Side-chain substitutions in a minibinder for 7-cyano-7-deazaguanine reductase

The target is a bacterial NADPH-dependent 7-cyano-7-deazaguanine reductase: MLGRQRAAQQRGSRRRNPAAPAEGAEAAAPPAPDLRLEIQDPEAVRPGLLETFPYEYPGSPATVEISTDEFTAVCPWSGLPDFGTVTIRYLPRERVLELRSFKYYLLSYRSVGIYQEHAANRILQDLVRACAPEWMELDLDYRVRGGIRTVVRVRWARPAA

The starting design is a 93-residue minibinder: MFDIRLERREDGSFVLIFEDEEFGPEGYEKQSVVHEILDPDRREAVREVFEHQLEVYRQSAERDPERYDLDAFLEELDEALDEALEELDEQSQ

This is the structural model for those sequences.
Amino acid sequence: MLGRQRAAQQRGSRRRNPAAPAEGAEAAAPPAPDLRLEIQDPEAVRPGLLETFPYEYPGSPATVEISTDEFTAVCPWSGLPDFGTVTIRYLPRERVLELRSFKYYLLSYRSVGIYQEHAANRILQDLVRACAPEWMELDLDYRVRGGIRTVVRVRWARPAA
Amino acid sequence: MFDIRLERREDGSFVLIFEDEEFGPEGYEKQSVVHEILDPDRREAVREVFEHQLEVYRQSAERDPERYDLDAFLEELDEALDEALEELDEQSQ
């Protein structure tokens, strides 16, 4: 079972104010925003945007590969954006993914707090539900953060007959 | 079934690998997560976090395999990595 959801994030403790303490009665700079208060939970993802159209060549061995380096979502811990390259490969059965709708679907993650592993699973799960392929693979290759590169690879295939 | 391991690369970087595989009525599913530690200035601190979290996981699984949740492990690992990296950034500021 892929696509488990984390509980909605609670408001975290405030970070240290980066400004020096204000002198005397001077108006202090506003505290830095707690970016985690701006994070949407994963229910804000919009799988209903996904569209497909009939595939004219069922049974063809041709695979489809789609890649975009514009994926972004929010780290639930820090409130900062994560950036990544999403690559999907699939063997269509009866339906083919409509690419404009896929772009808007991915954009629905822009303000969503979701861990890297969970984002990959959620995207695959939503695509499989929409396209019903013979099989689908997804790679989510995140931009290096903190000296760490994370790649999540997920695969789904239809049950054996 | 799943596997968690820490591997050292020839360039001195570390890779934490998680793999999980499931066959069921809803289909075949496979997941692979690779965390690759590229920054030479942070490798030892990040390696220590990985090794500590792996040891906690192994002890929990030995003590009560039915209670330990793999998703909880992955969340705890992500949090520990983020904390460690933030602390390192603060020290270098």

The binder's third strand pairs with the target strand around Arg149 to Arg155 through backbone hydrogen bonds. A binder loop approaches target Trp156 to Pro159 at one end, while the binder's helices reach target Trp77, Tyr115 and Gly146 to Ile148. All structures and binding effects here are computational predictions, not experimental measurements.

Design 1. Checked in silico, Tyr28→Arg looks like a downgrade. In the binder loop, Tyr28 rests against target Ala157 and shares a backbone hydrogen bond with it. The variant cannot be placed reliably, perhaps because an aromatic ring gives way to a positive charge near target Arg155.

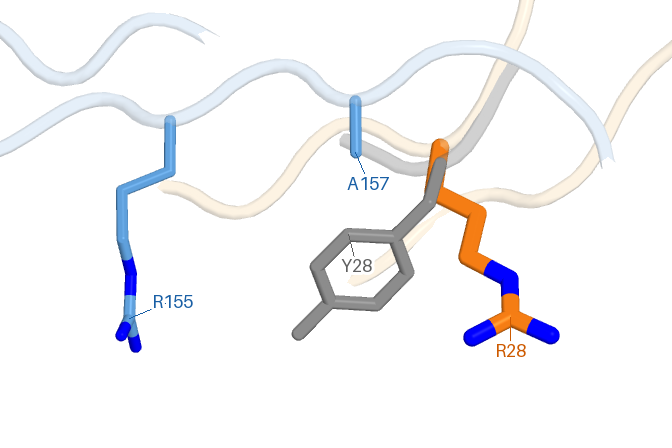
Tyr28→Arg near target Arg155 and Ala157, with the old side chain gray, the new one orange and target residues blue. In every panel, a dashed line is a polar contact in that particular model; the discussion ignores those that don't recur across predictions.

Design 2. Gly27→Asn is predicted to reduce affinity. This loop glycine only grazes target Trp156 to Pro159, yet with asparagine the binding mode becomes uncertain. Glycine permits backbone angles that other residues resist, and the loop may depend on them.

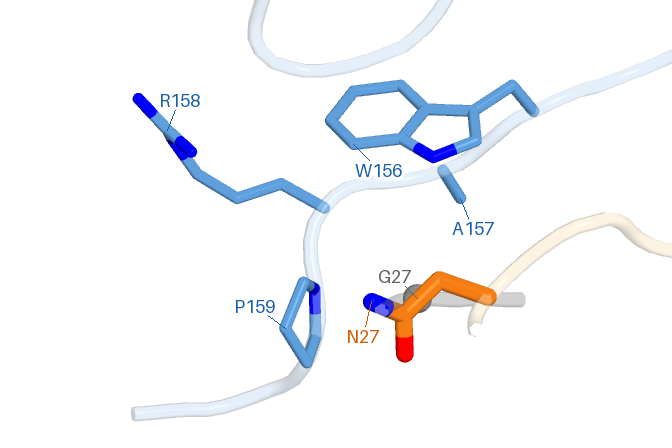
Gly27→Asn beside target Trp156, Ala157, Arg158 and Pro159.

Design 3. The Gly24→Gln variant is set aside, with weaker predicted binding. Gly24, in the same loop, brushes target Pro159, and the variant finds no dependable placement. So faint a contact explains little; altered loop shape is a possible cause.

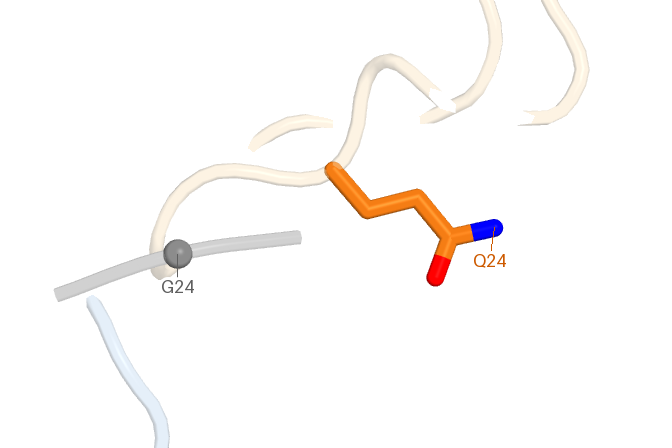
Gly24→Gln laid onto the earlier pose, with no target residue close enough to draw.

Design 4. In silico, Leu74→Gly makes no real difference. Neither residue at this position in the binder's second helix keeps steady contact with the target, which probably explains the tolerance. The starting sequence remains the best design so far.

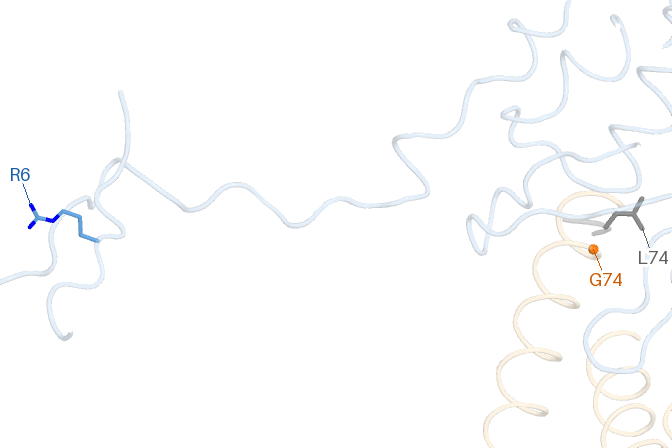
Leu74→Gly with target Arg6.

Design 5. Glu26→Tyr is computed to lower affinity. The loop glutamate lightly touches target Trp156 and Pro159. Although a ring could in principle stack against either, the modelled complex becomes unreliable, suggesting that the loop accommodates this bulky, uncharged residue poorly.

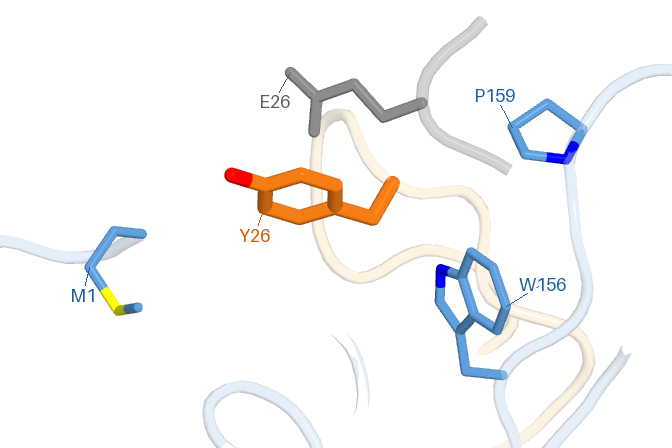
Glu26→Tyr with target Met1, Trp156 and Pro159.

Design 6. The His35→Ser variant is dropped, as it is expected to bind less well. From the pairing strand, His35 hydrogen-bonds to target Glu117 and Thr150 and lies against the latter. No trustworthy pose emerges with serine, which is probably too short to do the same work.

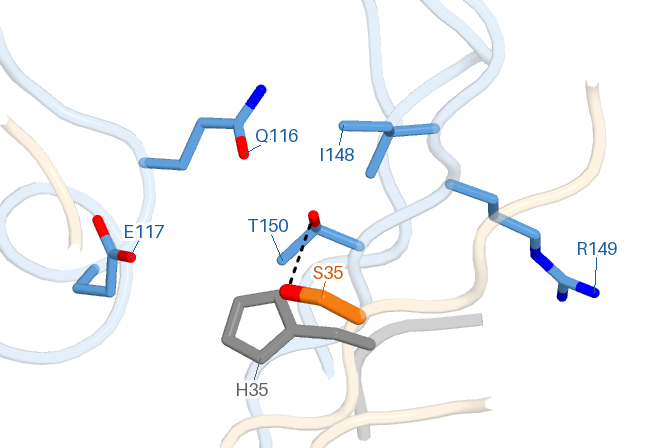
His35→Ser among target Gln116, Glu117 and Ile148 to Thr150.

Design 7. Modelled in turn, Gly27→Phe appears to be a step down. Glycine's glancing contact with target Trp156 to Pro159 gives way to an ill-defined complex. A hydrophobic ring fares like the polar asparagine, so polarity seems not to be the issue.

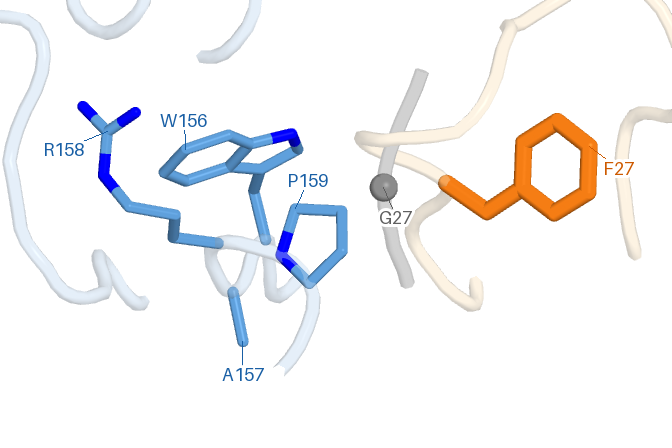
Gly27→Phe beside target Trp156 to Pro159.

Design 8. For Pro25→Val, the prediction is reduced affinity. The binder's proline makes only marginal contact with target Pro159, and the variant's position on the target is unresolved. Proline restricts its own backbone, so it may help by holding the loop in shape.

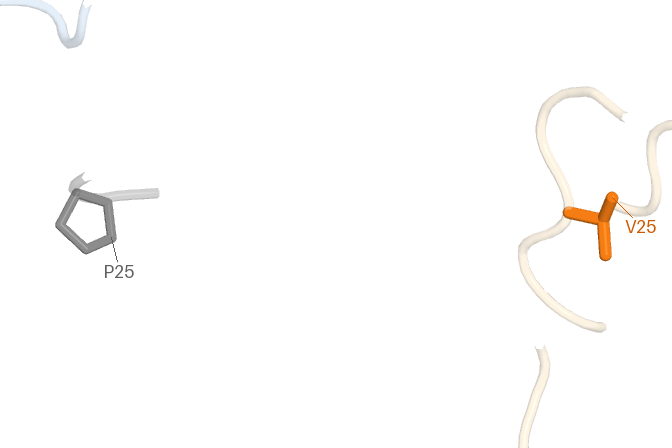
Pro25→Val laid onto the earlier pose, with no target residue near enough to show.

Design 9. The Gly27→Val variant is discarded, with poorer computed binding. It too lacks a convincing pose, where glycine skims target Trp156 to Pro159. Polar, aromatic and branched replacements all lose, which suggests that the position has little room for a side chain or needs glycine's flexibility.

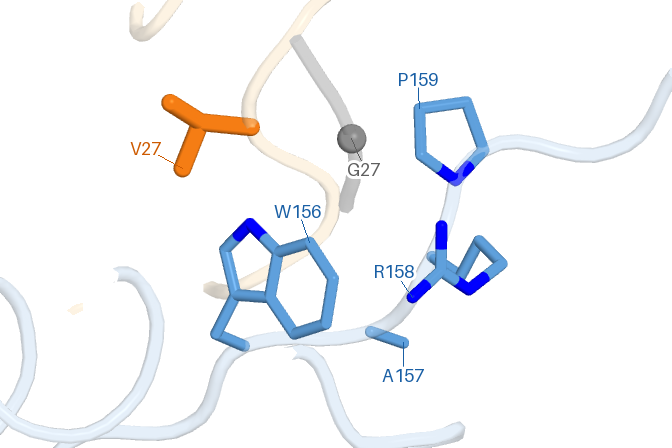
Gly27→Val beside target Trp156 to Pro159.

Design 10. Tested computationally, Ser32→Asp comes out worse. Ser32 pairs through its backbone with target Arg153. Aspartate might seem suited to the nearby target Arg153 and Arg155, but no reliable complex forms in the model. Its low preference for strands may outweigh any charge attraction.

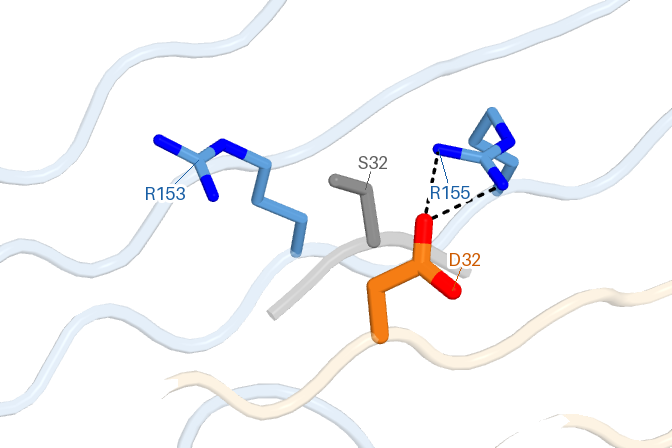
Ser32→Asp with target Arg153 and Arg155.

Design 11. Glu26→Asp is predicted to be affinity-neutral. In place of glutamate's light contact with target Trp156 and Pro159, aspartate makes a hydrogen bond involving backbone with Trp156. Alongside the tyrosine result, this suggests a preference for an acidic or less bulky residue. The substitution is not carried forward.

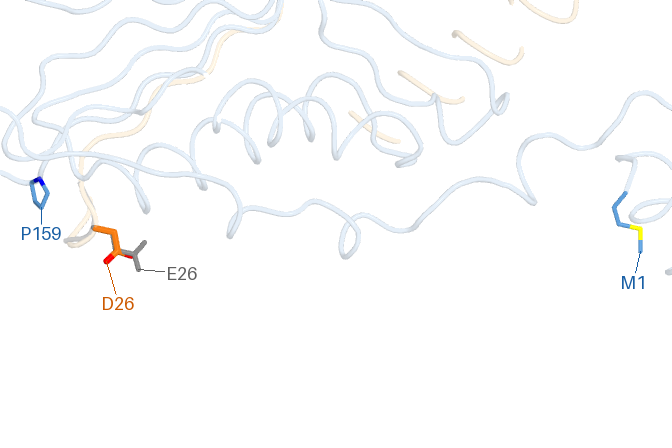
Glu26→Asp with target Met1 and Pro159.

Design 12. The Glu36→Lys variant is rejected, with weaker expected binding. On the pairing strand, Glu36 makes both a backbone hydrogen bond and a salt bridge with target Arg149. The variant's placement is doubtful, plausibly because lysine sets one positive charge against another.

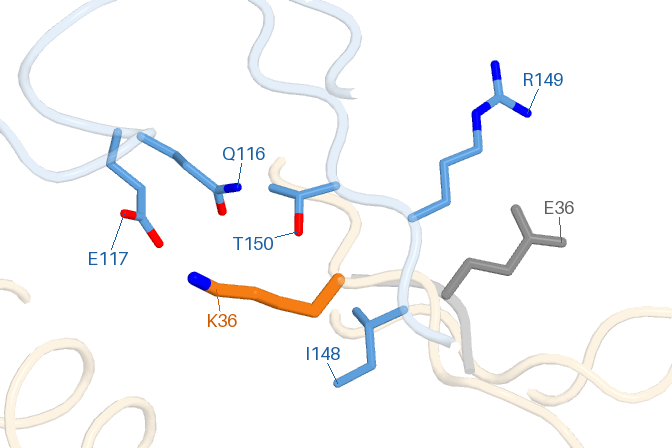
Glu36→Lys laid onto the earlier pose, with target Gln116, Glu117 and Ile148 to Thr150.

Design 13. Checked in silico, Gln59→Glu looks like an upgrade and becomes the best design so far. The substitution adds a negative charge to the binder's first helix with little change in size. Neither residue holds a steady contact with the target in these models, so the contacts do not explain the gain.

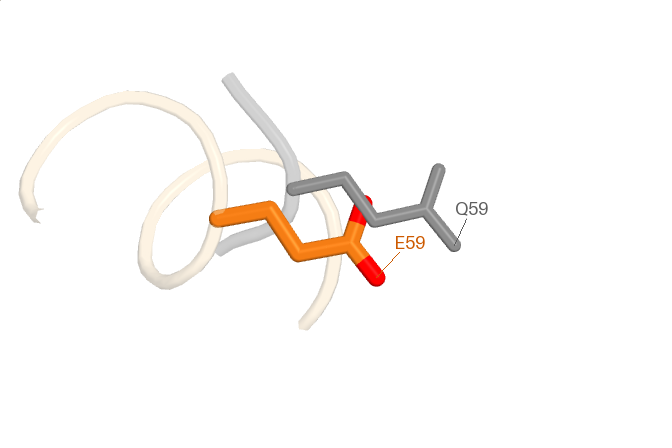
Gln59→Glu, with no target residue close enough to draw.

Design 14. Leu85→Phe, made on the Glu59 design, is predicted to reduce affinity sharply. Leu85 in the second helix sits against target Gly146, and with phenylalanine there is no longer a credible pose. The larger, rigid ring may not fit so close to the target's backbone.

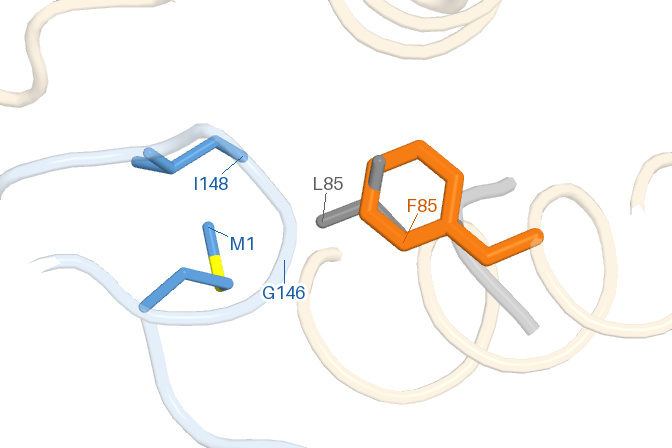
Leu85→Phe with target Met1, Gly146 and Ile148.

Design 15. The Val34→Thr variant, also carrying Glu59, is predicted to bind far better and becomes the best design so far. Threonine keeps valine's strand-favoring branched shape and its backbone hydrogen bond to target Val151, while adding a hydroxyl.

The binder also shifts. Its Phe23 now meets target Asn121, its Leu38 meets Gly147, and its Val49 meets Ile148. Binder Leu74 and Leu81 leave target Glu117 and Ile148, and the salt bridge from binder Glu36 to target Arg149 disappears. The gain probably reflects this new seating, with the first helix against the target, though the contacts do not show how threonine brings it about.

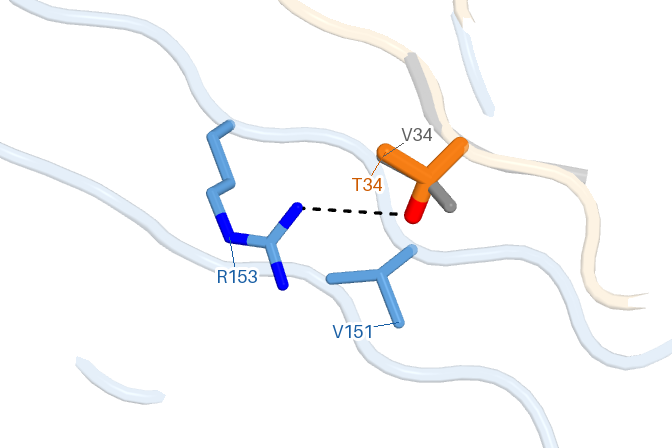
Val34→Thr with target Val151 and Arg153.

Design 16. Modelled on the Thr34/Glu59 design, Val49→Ile looks like a large downgrade. Val49 in the first helix nestles against target Ile148, but isoleucine keeps no steady contact. The binder shifts, and its His52 loses target Tyr115 and Glu117. In the second helix, Asp82 reaches target Trp77 and Arg145, while Asp78 comes near the like-charged target Glu117. One extra methylene may be enough to unseat the first helix.

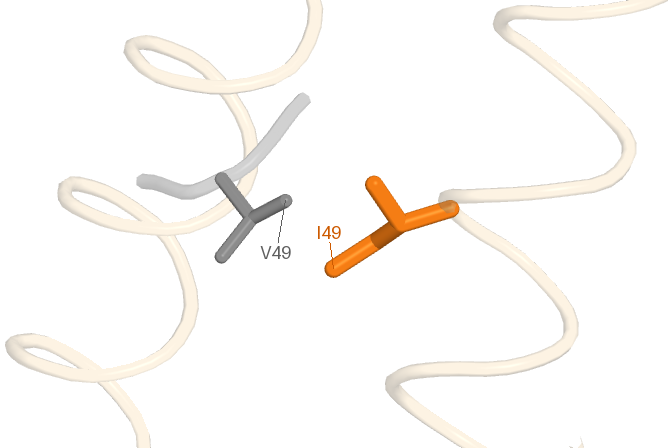
Val49→Ile with the earlier binder laid onto the new pose and no target residue close enough to draw.

Design 17. Gln53→Arg, on the same Thr34/Glu59 design, is computed to weaken binding greatly. Gln53 in the first helix hydrogen-bonds to target Glu117. Arginine could in principle form a salt bridge there, yet it makes no lasting contact. The pose moves, separating binder Val49 from target Ile148 and binder His52 from target Tyr115, and again bringing binder Asp78 near Glu117. Side-chain fit seems to matter more here than opposite charge.

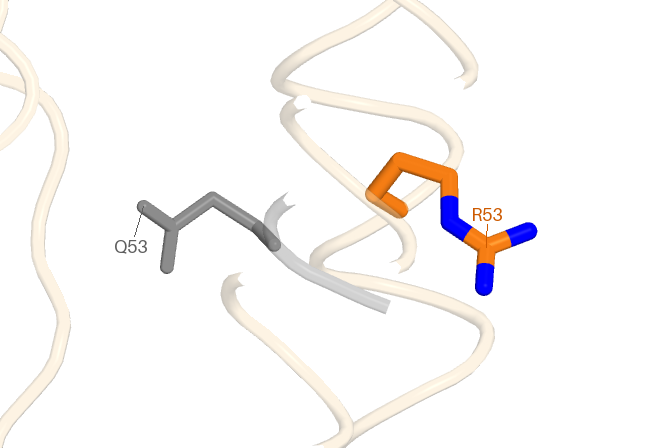
Gln53→Arg with the earlier binder laid onto the new pose and no target residue near enough to show.

The best design overall is Val34→Thr/Gln59→Glu, which has a confidently modelled interface and far better predicted binding than the start: MFDIRLERREDGSFVLIFEDEEFGPEGYEKQSVTHEILDPDRREAVREVFEHQLEVYRESAERDPERYDLDAFLEELDEALDEALEELDEQSQ

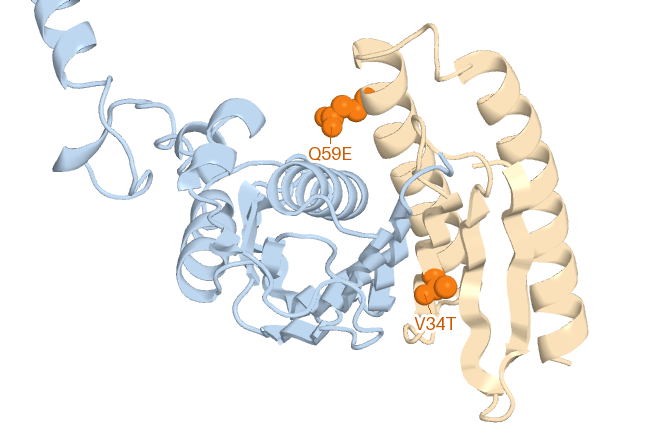
The final complex, with the target pale blue, the binder pale orange and the side chains of Val34→Thr/Gln59→Glu as orange spheres.

The predictions favor a binder that pairs a strand with target Arg149 to Arg155 and continues the backbone bonding to Gly147 and Ala157. On that binder strand, threonine is preferred to valine at 34 and serine to aspartate at 32. His35 supplies a polar ring for target Thr150, Gln31 hydrogen-bonds to target Asn121, and Val33 gives nonpolar contact with target Val152. Position 36 should avoid a positive charge, although its salt bridge appears dispensable.

They also favor laying the binder's first helix across target Ile148, Tyr115, Glu117 and His118. This calls for a compact valine at 49 against Ile148, with His52 and Gln53 hydrogen-bonding to Glu117. In the final pose, binder Glu59 and Ser60 hydrogen-bond to target His118. Longer side chains at 49 and 53 are disfavored, as is phenylalanine at 85 in the second helix.

In the binder loop, the models favor keeping Gly24, Pro25 and Gly27, an acidic residue at 26, and the aromatic Tyr28, which ends up against target Leu124, Gln125 and Trp156. Added bulk in this loop is best avoided, as is counting on an opposite charge to help without a good fit.